The target was a family 3 carbonic anhydrase from Bacillota.

Target sequence: MTPEIDNSVFVAEGARVVGDVSIAKNSSIWYNTVVRGDINPIKIGQYTNIQDNCTVHVMYDFPCLIGDYVTVGHNVILHGCTVAANCLIGMGAILLGYAEIGENCIIGAGSLITERKRIPHNSLVMGSPGKIIRQVSPEEIEAIRQSALTYAELAQNYMRSSTYYE

Starting nanobody, numbered sequentially along the chain: QVQLQESGGGLVQPGGSLRLSCAASGSSFSSLNMGWYRQAPGKQRELVAAIGILGNTTYADSVKGRFTISRDNAKNTVYLQMNSLKPEDTAVYYCTAQDPDEAPLYWGQGTQVTVSS

Backbone model:
């Protein structure tokens, strides 16, 4: 199965995108990240960034689904989970199988989202195991969108410039 | 820690212009998304304009074509040029900064803009 990656998507050197993977426009996969859709599909929406050293994999019976305008911080593990649109997944977080993250959520750095956990929309979650701390504010919702747009533009600069490869 | 200080507000007639400035203190200004929010009495805060670390801009529909956001990384300053001001633009204007890898925002104290004859 060959990945279906929109032409506008930046895939950094050292990244590995394998199998039944679809990535929509203006998204980016950063250095040393592995996206492996070998036993179930992985779908990544538009304007979504998967930063350096992430692992995106699936369950034997469940896909990994990542929405639009999602920021996935460095060293995150997404393992057969669903992340709805406009979320920020803090660096070092681990999202386990069948977990469902609603729209406009912030998962704090280093948090553990256990199997089958359901996080309602507009939630700030922190800790290992993750707990809902409060609601995400309208201003934070806009900030998450701006983060996604910043990374989309940064990725386009990488595609236009060879300076970062030398 | 980033601290933000707005200036340039005041009273202006309809159709007039103002330029707001926001000076940032602390490190890493060039790595922060900057923005302006406003809050009129009895209303919720709303985004007016944002400018990313690479200069990309976003504007609320109500200000497009009239307001221009810009940044000067050498001076650690973000600006909002407000032209063709209307009474509806009357609000406290807040400067904001945001690390694009995080969600929480830093806020200035606000500066009052009043558009009235």
């Amino acid at each position: 199965m060959t990945p279906e990656i929109d032409n506008s998507v930046f895939v950094a050197e050292g990244a590995r995108v394998v199998g039944d993977v679809s990535i929509a426009k203006n998204s980016s996969i950063w250095y040393n990240t592995v996206v492996r859709g070998d036993i179930n599909p992985i779908k990544i929406g538009q304007y979504t960034n998967i930063q350096d050293n992430c692992t995106v994999h699936v369950m034997y019976d469940f896909p990994c689904l990542i929405g639009d305008y999602v920021t996935v911080g460095h060293n995150v593990i997404l393992h057969g989970c669903t992340v709805a649109a406009n979320c920020l997944i803090g660096m070092g977080a681990i999202l386990l199988g069948y977990a469902e993250i609603g729209e406009n959520c912030i998962i704090g750095a280093g948090s553990l989202i256990t199997e089958r956990k359901r996080i309602p929309h507009n939630s700030l979650v922190m800790g290992s195991p993750g707990k809902i701390i409060r609601q995400v504010s309208p201003e934070e919702i806009e900030a998450i969108r701006q983060s996604a747009l910043t990374y989309a533009e940064l990725a386009q600069n990488y595609m236009r410039s060879s300076t970062y490869y030398e | 820690q980033v601290q933000l200080q707005e200036s340039g507000g005041g009273l202006v007639q309809p159709g007039g212009s103002l330029r707001l400035s926001c000076a940032a203190s602390g490190s890493s200004f060039s790595s922060l998304n900057m923005g302006w929010y406003r809050q009129a009495p009895g209303k919720q805060r709303e985004l007016v304009a944002a400018i990313g670390i690479l200069g990309n801009t976003t504007y609320a529909d109500s200000v497009k074509g009239r307001f221009t956001i810009s940044r000067d990384n050498a001076k650690n300053t973000v600006y909002l040029q407000m032209n063709s001001l209307k009474p509806e633009d009357t609000a406290v204007y807040y400067c904001t900064a945001q690390d694009p890898d995080e969600a929480p925002l830093y806020w200035g104290q606000g500066t009052q803009v009043t558009v009235s004859s």

All structures and binding outcomes described here came from computation, and none was measured.

## Variant 1: S28D and N56T

Combining S28D in CDR1 with N56T in CDR2 gave a better predicted binder than the starting design. The nanobody's Asn56 had rested against Glu153, on a helix of the target, and the threonine formed a hydrogen bond to that residue. A hydroxyl on a short, branched side chain is a good partner for a carboxylate. Position 28 made no lasting contact as serine or aspartate, so Thr56 was the likelier source of the gain, although the mutations were not tested separately. Both went into the new parent.

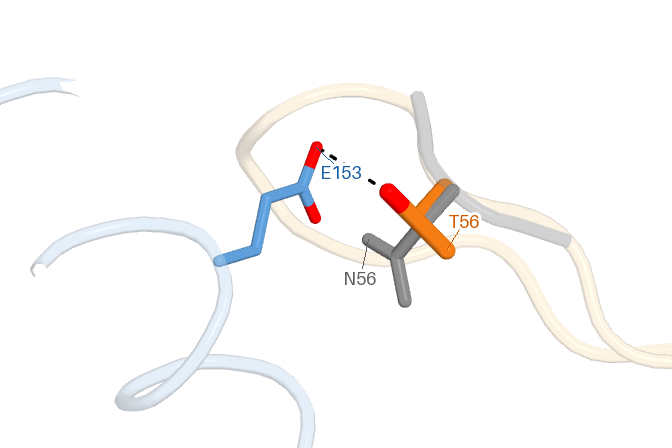
The N56T site beside target Glu153, with the old side chain in gray, the new one in orange and the target in blue. Only one of the repeated predictions is pictured each time, with dashes for its possible hydrogen bonds; the description keeps to bonds found in a majority of the models.

## Variant 2: N33I

With N33I in CDR1, predicted binding improved. Asn33 had hydrogen-bonded to the target's Thr150, whereas isoleucine lay against both Thr150 and Gln146, a helical turn away. These residues are polar, but the threonine methyl and the glutamine methylenes offer a greasy surface, and covering it was apparently worth more than the hydrogen bond.

Nearby, the binder's Leu54 reached target Asn157 and the Thr56 backbone bonded to Glu153, while in CDR3 Pro100 lost its packing against Ser147 and Thr150, and Leu105 left Glu140. Ile33 was carried forward.

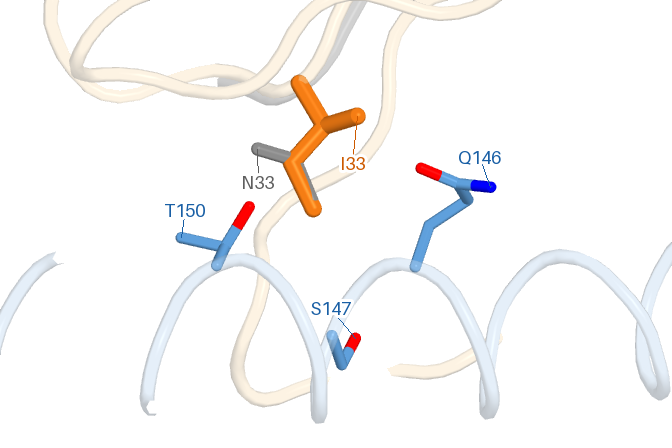
N33I, shown with target Gln146, Ser147 and Thr150.

## Variant 3: Q98N

The CDR3 mutation Q98N sharply reduced predicted binding. Gln98 had lain against the target's Ala143 and hydrogen-bonded to its backbone and to Ser147. Asparagine has the same amide but is a methylene shorter, and it only grazed those residues. Pro100 settled back against Ser147, but Ile33 lost Thr150. The amide seemed to need the full reach of glutamine, which was retained.

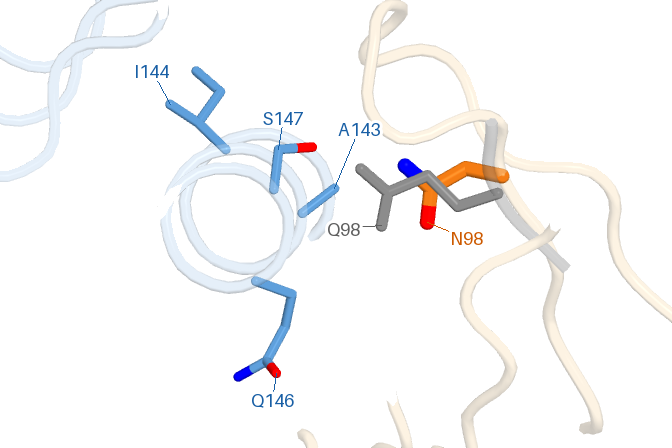
Q98N, with target Ala143, Ile144, Gln146 and Ser147.

## Variant 4: I53Y and A103R

A variant carrying I53Y in CDR2 and A103R in CDR3 was a much poorer predicted binder. In the parent, Ile53 touched the target's Thr150 and Ala103 sat against Ile106, in a target loop. The variant could not be placed reliably, so its contacts could not be read. An aromatic ring might have crowded the helix, or a long, charged arginine might have suited the nonpolar Ile106 badly. Neither mutation was kept.

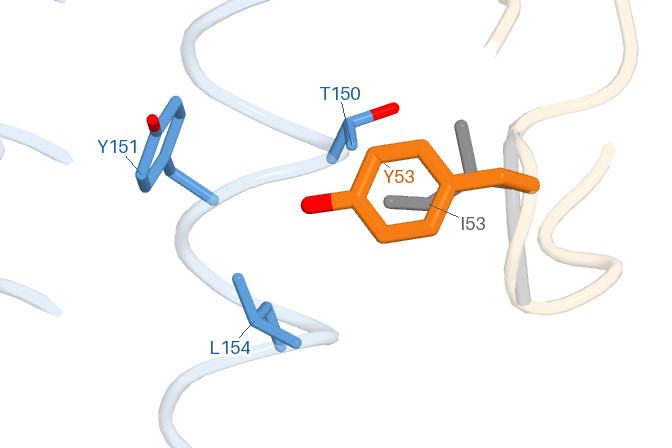
I53Y near target Thr150, Tyr151 and Leu154, with the variant superimposed on the parent's pose.

## Variant 5: G52S and D101L

Predicted binding was reduced by G52S in CDR2 together with D101L in CDR3. Gly52 had only brushed the target's Thr150, and serine added a hydrogen bond to Glu153, although the binder's Leu54 lost Asn157 and Thr56 lost its backbone bond to Glu153. Asp101 had hydrogen-bonded to target Gln51 and Tyr151. Leucine still touched both and reached His74, but its side chain could not make those bonds.

Putting a hydrocarbon in this polar site was a plausible cause of the decline, though the CDR2 rearrangement could have contributed. The parent stayed as it was.

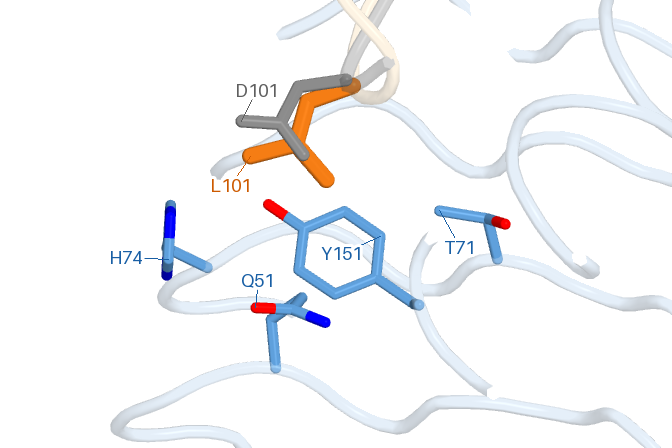
D101L among target Gln51, Thr71, His74 and Tyr151.

## Variant 6: G52L and T58N

The CDR2 pair G52L and T58N produced a better predicted binder. Where glycine had offered almost nothing, Leu52 spread across the target's Leu149, Thr150 and Glu153. Thr58 had been at the margin of Gln146 and Leu149, and asparagine made a hydrogen bond to Gln146.

The neighboring backbone engaged as well: Ile53 traded its packing against Thr150 for a main-chain hydrogen bond, and the Leu54 backbone bonded to Glu153. Pro100 also regained Thr150. Leucine probably filled a gap over the helix and helped seat the loop, but its share could not be separated from that of Asn58. This variant became the parent.

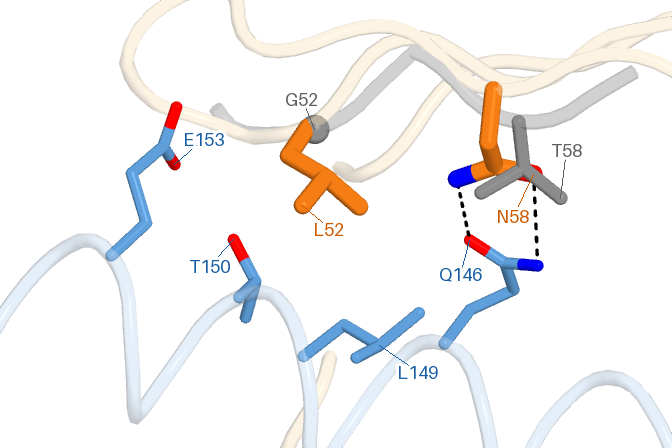
G52L and T58N, facing target Gln146, Leu149, Thr150 and Glu153.

## Variant 7: S31G and T57A

Introducing S31G in CDR1 and T57A in CDR2 left predicted binding essentially unchanged. Neither position held a persistent contact with the target before or after, so trimming these side chains removed nothing from the interface. The mutations were not adopted.

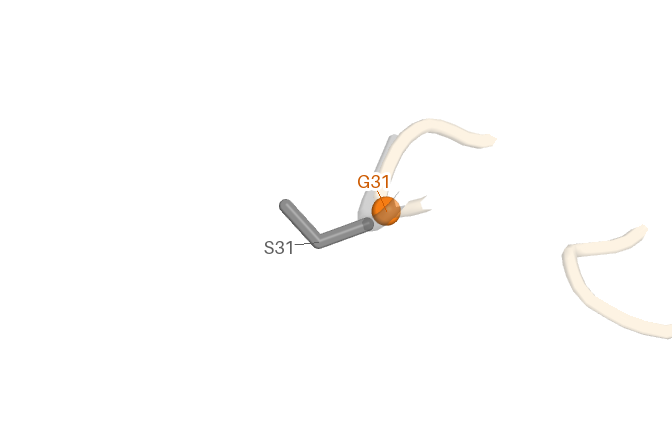
The S31G site, with no target residue near enough to be drawn.

## Variant 8: I33N and D99R

The reversion I33N, paired with D99R in CDR3, made a far poorer predicted binder. Asn33 recovered its hydrogen bond to the target's Thr150 but gave up the isoleucine's packing against Gln146 and Thr150. Asp99 had only skimmed Ser147, and arginine found no stable partner. In CDR2, Leu52 shifted from Thr150 to Gln146, Ala50 lost Gln146, and Ile53 went from backbone bonding to simple contact with Thr150.

The result agreed with the earlier preference for isoleucine at position 33, though the charge reversal at 99 may have added to the loss. Both mutations were dropped.

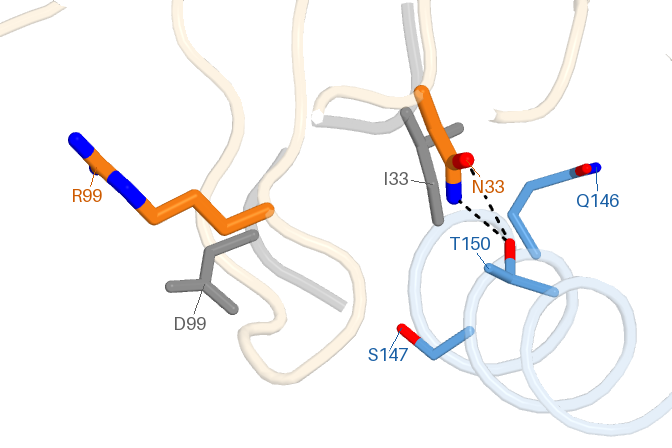
I33N and D99R, with target Gln146, Ser147 and Thr150.

## Variant 9: I33L and G55R

When I33L was combined with G55R in CDR2, predicted binding was reduced. Leu33 touched the same target residues as isoleucine, Gln146 and Thr150, and Arg55 preserved the glycine's backbone hydrogen bond to Glu153 without adding a salt bridge. The contacts therefore did not explain the decline. Leucine may have fitted less snugly, or the CDR2 turn may have preferred the backbone freedom of glycine. The parent kept Ile33 and Gly55.

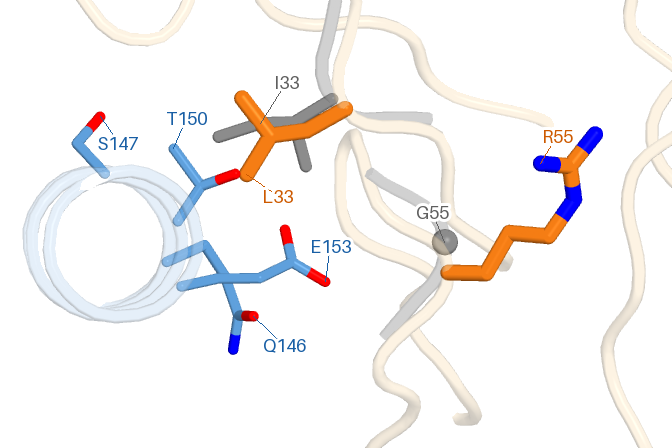
I33L and G55R beside target Gln146, Ser147, Thr150 and Glu153.

## Variant 10: T57A

On its own, T57A made no appreciable difference to predicted binding. Neither threonine nor alanine engaged the target, although the binder's flanking Thr56 and Asn58 both did. Taken with variant 7, this suggested that S31G had also been about neutral. Thr57 remained in place.

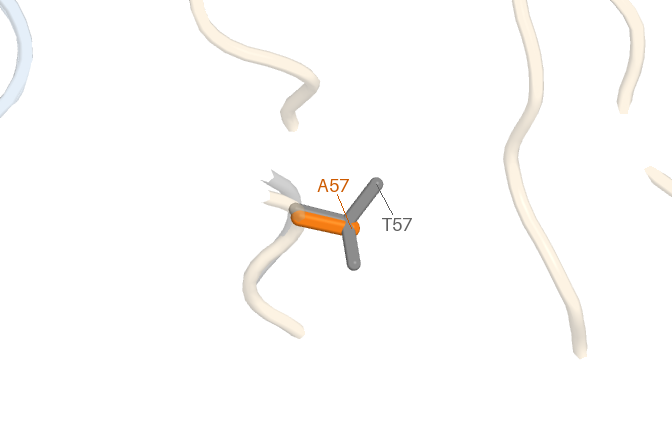
The T57A site, where no target residue lies close enough to appear.

## Variant 11: L105E

Predicted binding was greatly reduced by L105E in CDR3. Leu105 had covered the target's Ala143 and leaned on Glu139. Glutamate kept only the Ala143 contact, and the binder's Ala50 also lost Gln146. This end of the target helix is acidic, with Glu139, Glu140 and Glu142 close together, so charge repulsion probably compounded the loss of a nonpolar side chain. The mutation was discarded.

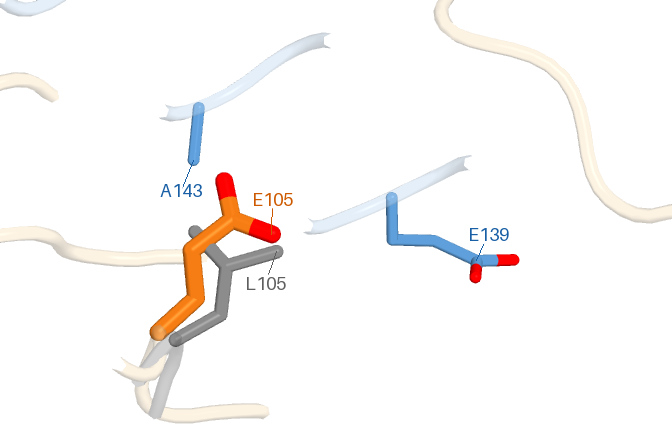
L105E next to target Glu139 and Ala143.

## Variant 12: L52V and G55K

Together, L52V and G55K in CDR2 yielded a much poorer predicted binder. The shorter valine held the target's Thr150 but no longer reached Leu149 or Glu153. Lys55 lost the backbone hydrogen bond to Glu153 and hardly met that residue, despite its opposite charge. Contacts with Thr150 suffered too, as the binder's Ile33 packing and Ile53 backbone bond disappeared.

Position 52 appeared to need the length of leucine, but this was also another decline involving the replacement of Gly55, and either mutation could have unseated the loop. Neither was carried forward.

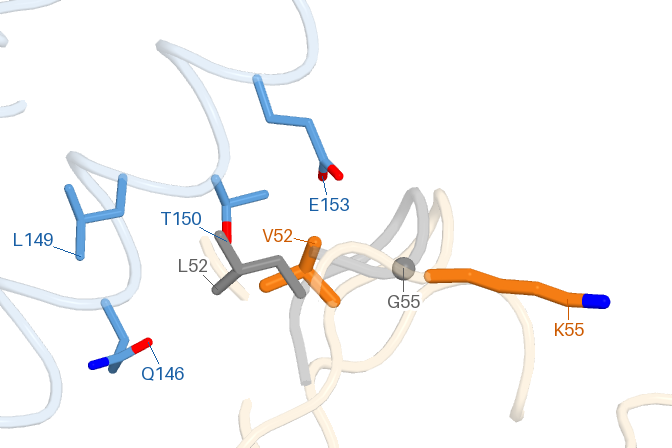
L52V and G55K, with target Gln146, Leu149, Thr150 and Glu153.

## Variant 13: D101R and L105R

The CDR3 mutations D101R and L105R reduced predicted binding severely. Arg101 lost the aspartate's hydrogen bonds to the target's Gln51 and Tyr151, keeping only a glancing contact with the tyrosine. Arg105, like glutamate before it, retained Ala143 but lost Glu139, and it formed no salt bridge with the acidic patch.

Since either charge at 105 gave up the same contact, the nonpolar shape of leucine probably mattered more than electrostatics, although the change at 101 could account for much of this loss. The parent was retained.

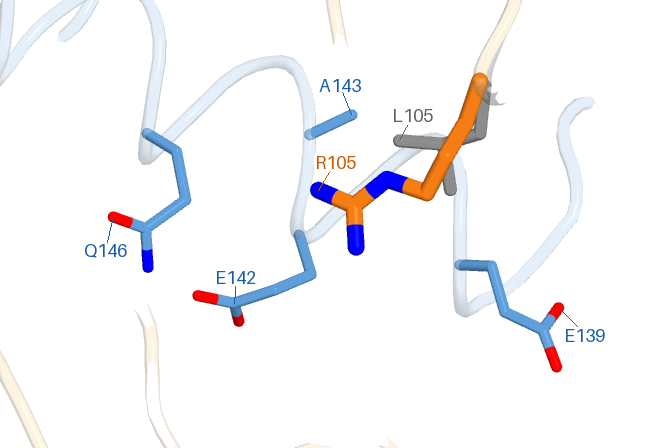
L105R near target Glu139, Glu142, Ala143 and Gln146.

## Variant 14: Q98F

The Q98F variant was a far poorer predicted binder. The phenyl ring made broad contact with the target's Leu88, Ala143, Ile144 and Ser147, but could not replace the glutamine's hydrogen bonds to the Ala143 backbone and Ser147. The binder's Leu52 picked up Gln146 and Pro100 picked up Tyr151, while Ala50 lost Gln146, Leu105 lost Ala143 and Gly55 lost its bond to Glu153.

Alongside Q98N, this suggested that the site needed a hydrogen-bonding group at the right distance, for which extra hydrophobic contact was no substitute. Gln98 stayed.

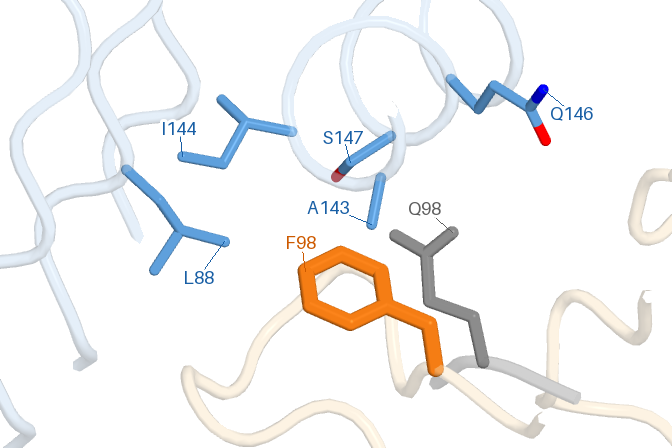
Q98F among target Leu88, Ala143, Ile144, Gln146 and Ser147.

## Variant 15: T56P and D99G

With T56P in CDR2 and D99G in CDR3, predicted binding was strongly reduced. No trustworthy placement emerged, so any explanation rested on the parent. There, Thr56 lay against the target's Glu153 and hydrogen-bonded to it through both side chain and backbone. Proline has neither a hydroxyl nor a backbone NH to donate. Asp99 had made little contact, but glycine might have loosened CDR3. Both mutations were left out.

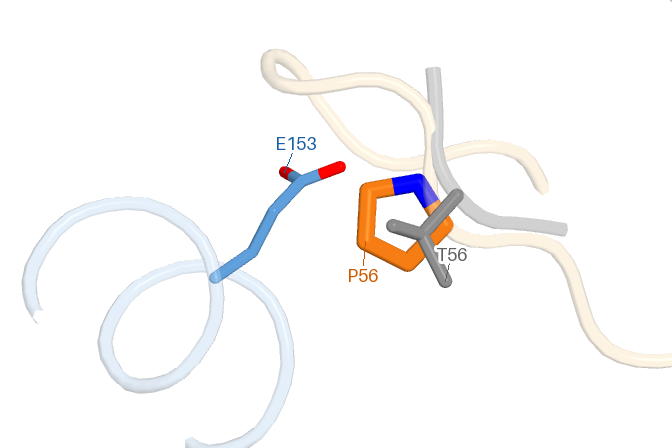
T56P beside target Glu153, with the variant overlaid on the parent's pose.

## What the target favored

The best design was variant 6, carrying S28D, N33I, G52L, N56T and T58N. It was a much better predicted binder than the starting nanobody, and its interface was modelled with confidence.

Final sequence: QVQLQESGGGLVQPGGSLRLSCAASGSDFSSLIMGWYRQAPGKQRELVAAILILGTTNYADSVKGRFTISRDNAKNTVYLQMNSLKPEDTAVYYCTAQDPDEAPLYWGQGTQVTVSS

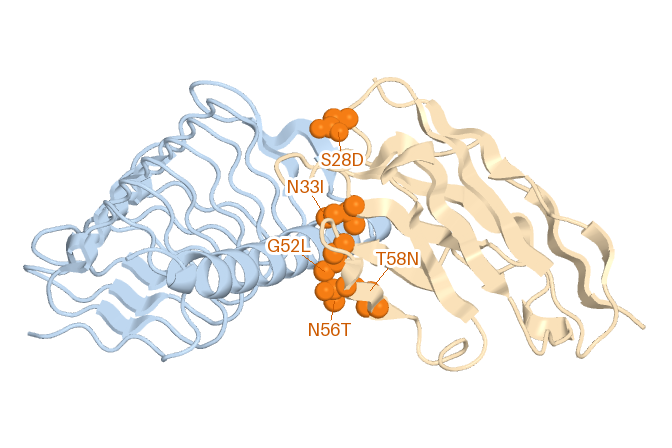
The final complex, with the target in pale blue, the binder in pale orange and side chains that differ from the start as orange spheres.

The predictions favored a binder lying along the target helix from Glu139 to Asn157. In the middle, they preferred aliphatic side chains of suitable reach: Ile33 over Gln146 and Thr150, and Leu52 over Leu149, Thr150 and Glu153. Polar contacts flanked these, with Asn58 bonding to Gln146, and the Thr56 hydroxyl and the backbone of binder residues 54 to 56 holding Glu153.

In CDR3, the clearest preferences were for glutamine at 98, bridging the target's Ala143 and Ser147, and for nonpolar Leu105 over Glu139 and Ala143. Asp101 appeared well suited to target Gln51 and Tyr151. The framework's Tyr37, Trp107 and Arg45 also met Glu139, the last through a salt bridge, but were never varied. Positions 31 and 57 tolerated smaller residues.

The predictions argued against shortening Gln98 or making it aromatic, and against placing a charge at 105. Less certainly, because these changes came in pairs, they disfavored a shorter side chain at 52, bulk at 53 or 103, proline at 56, and replacing Gly55, Asp99 or Asp101. Although the helix was acidic, no variant with an added arginine or lysine improved predicted binding, and the gains came with closer packing and well-placed hydrogen bonds.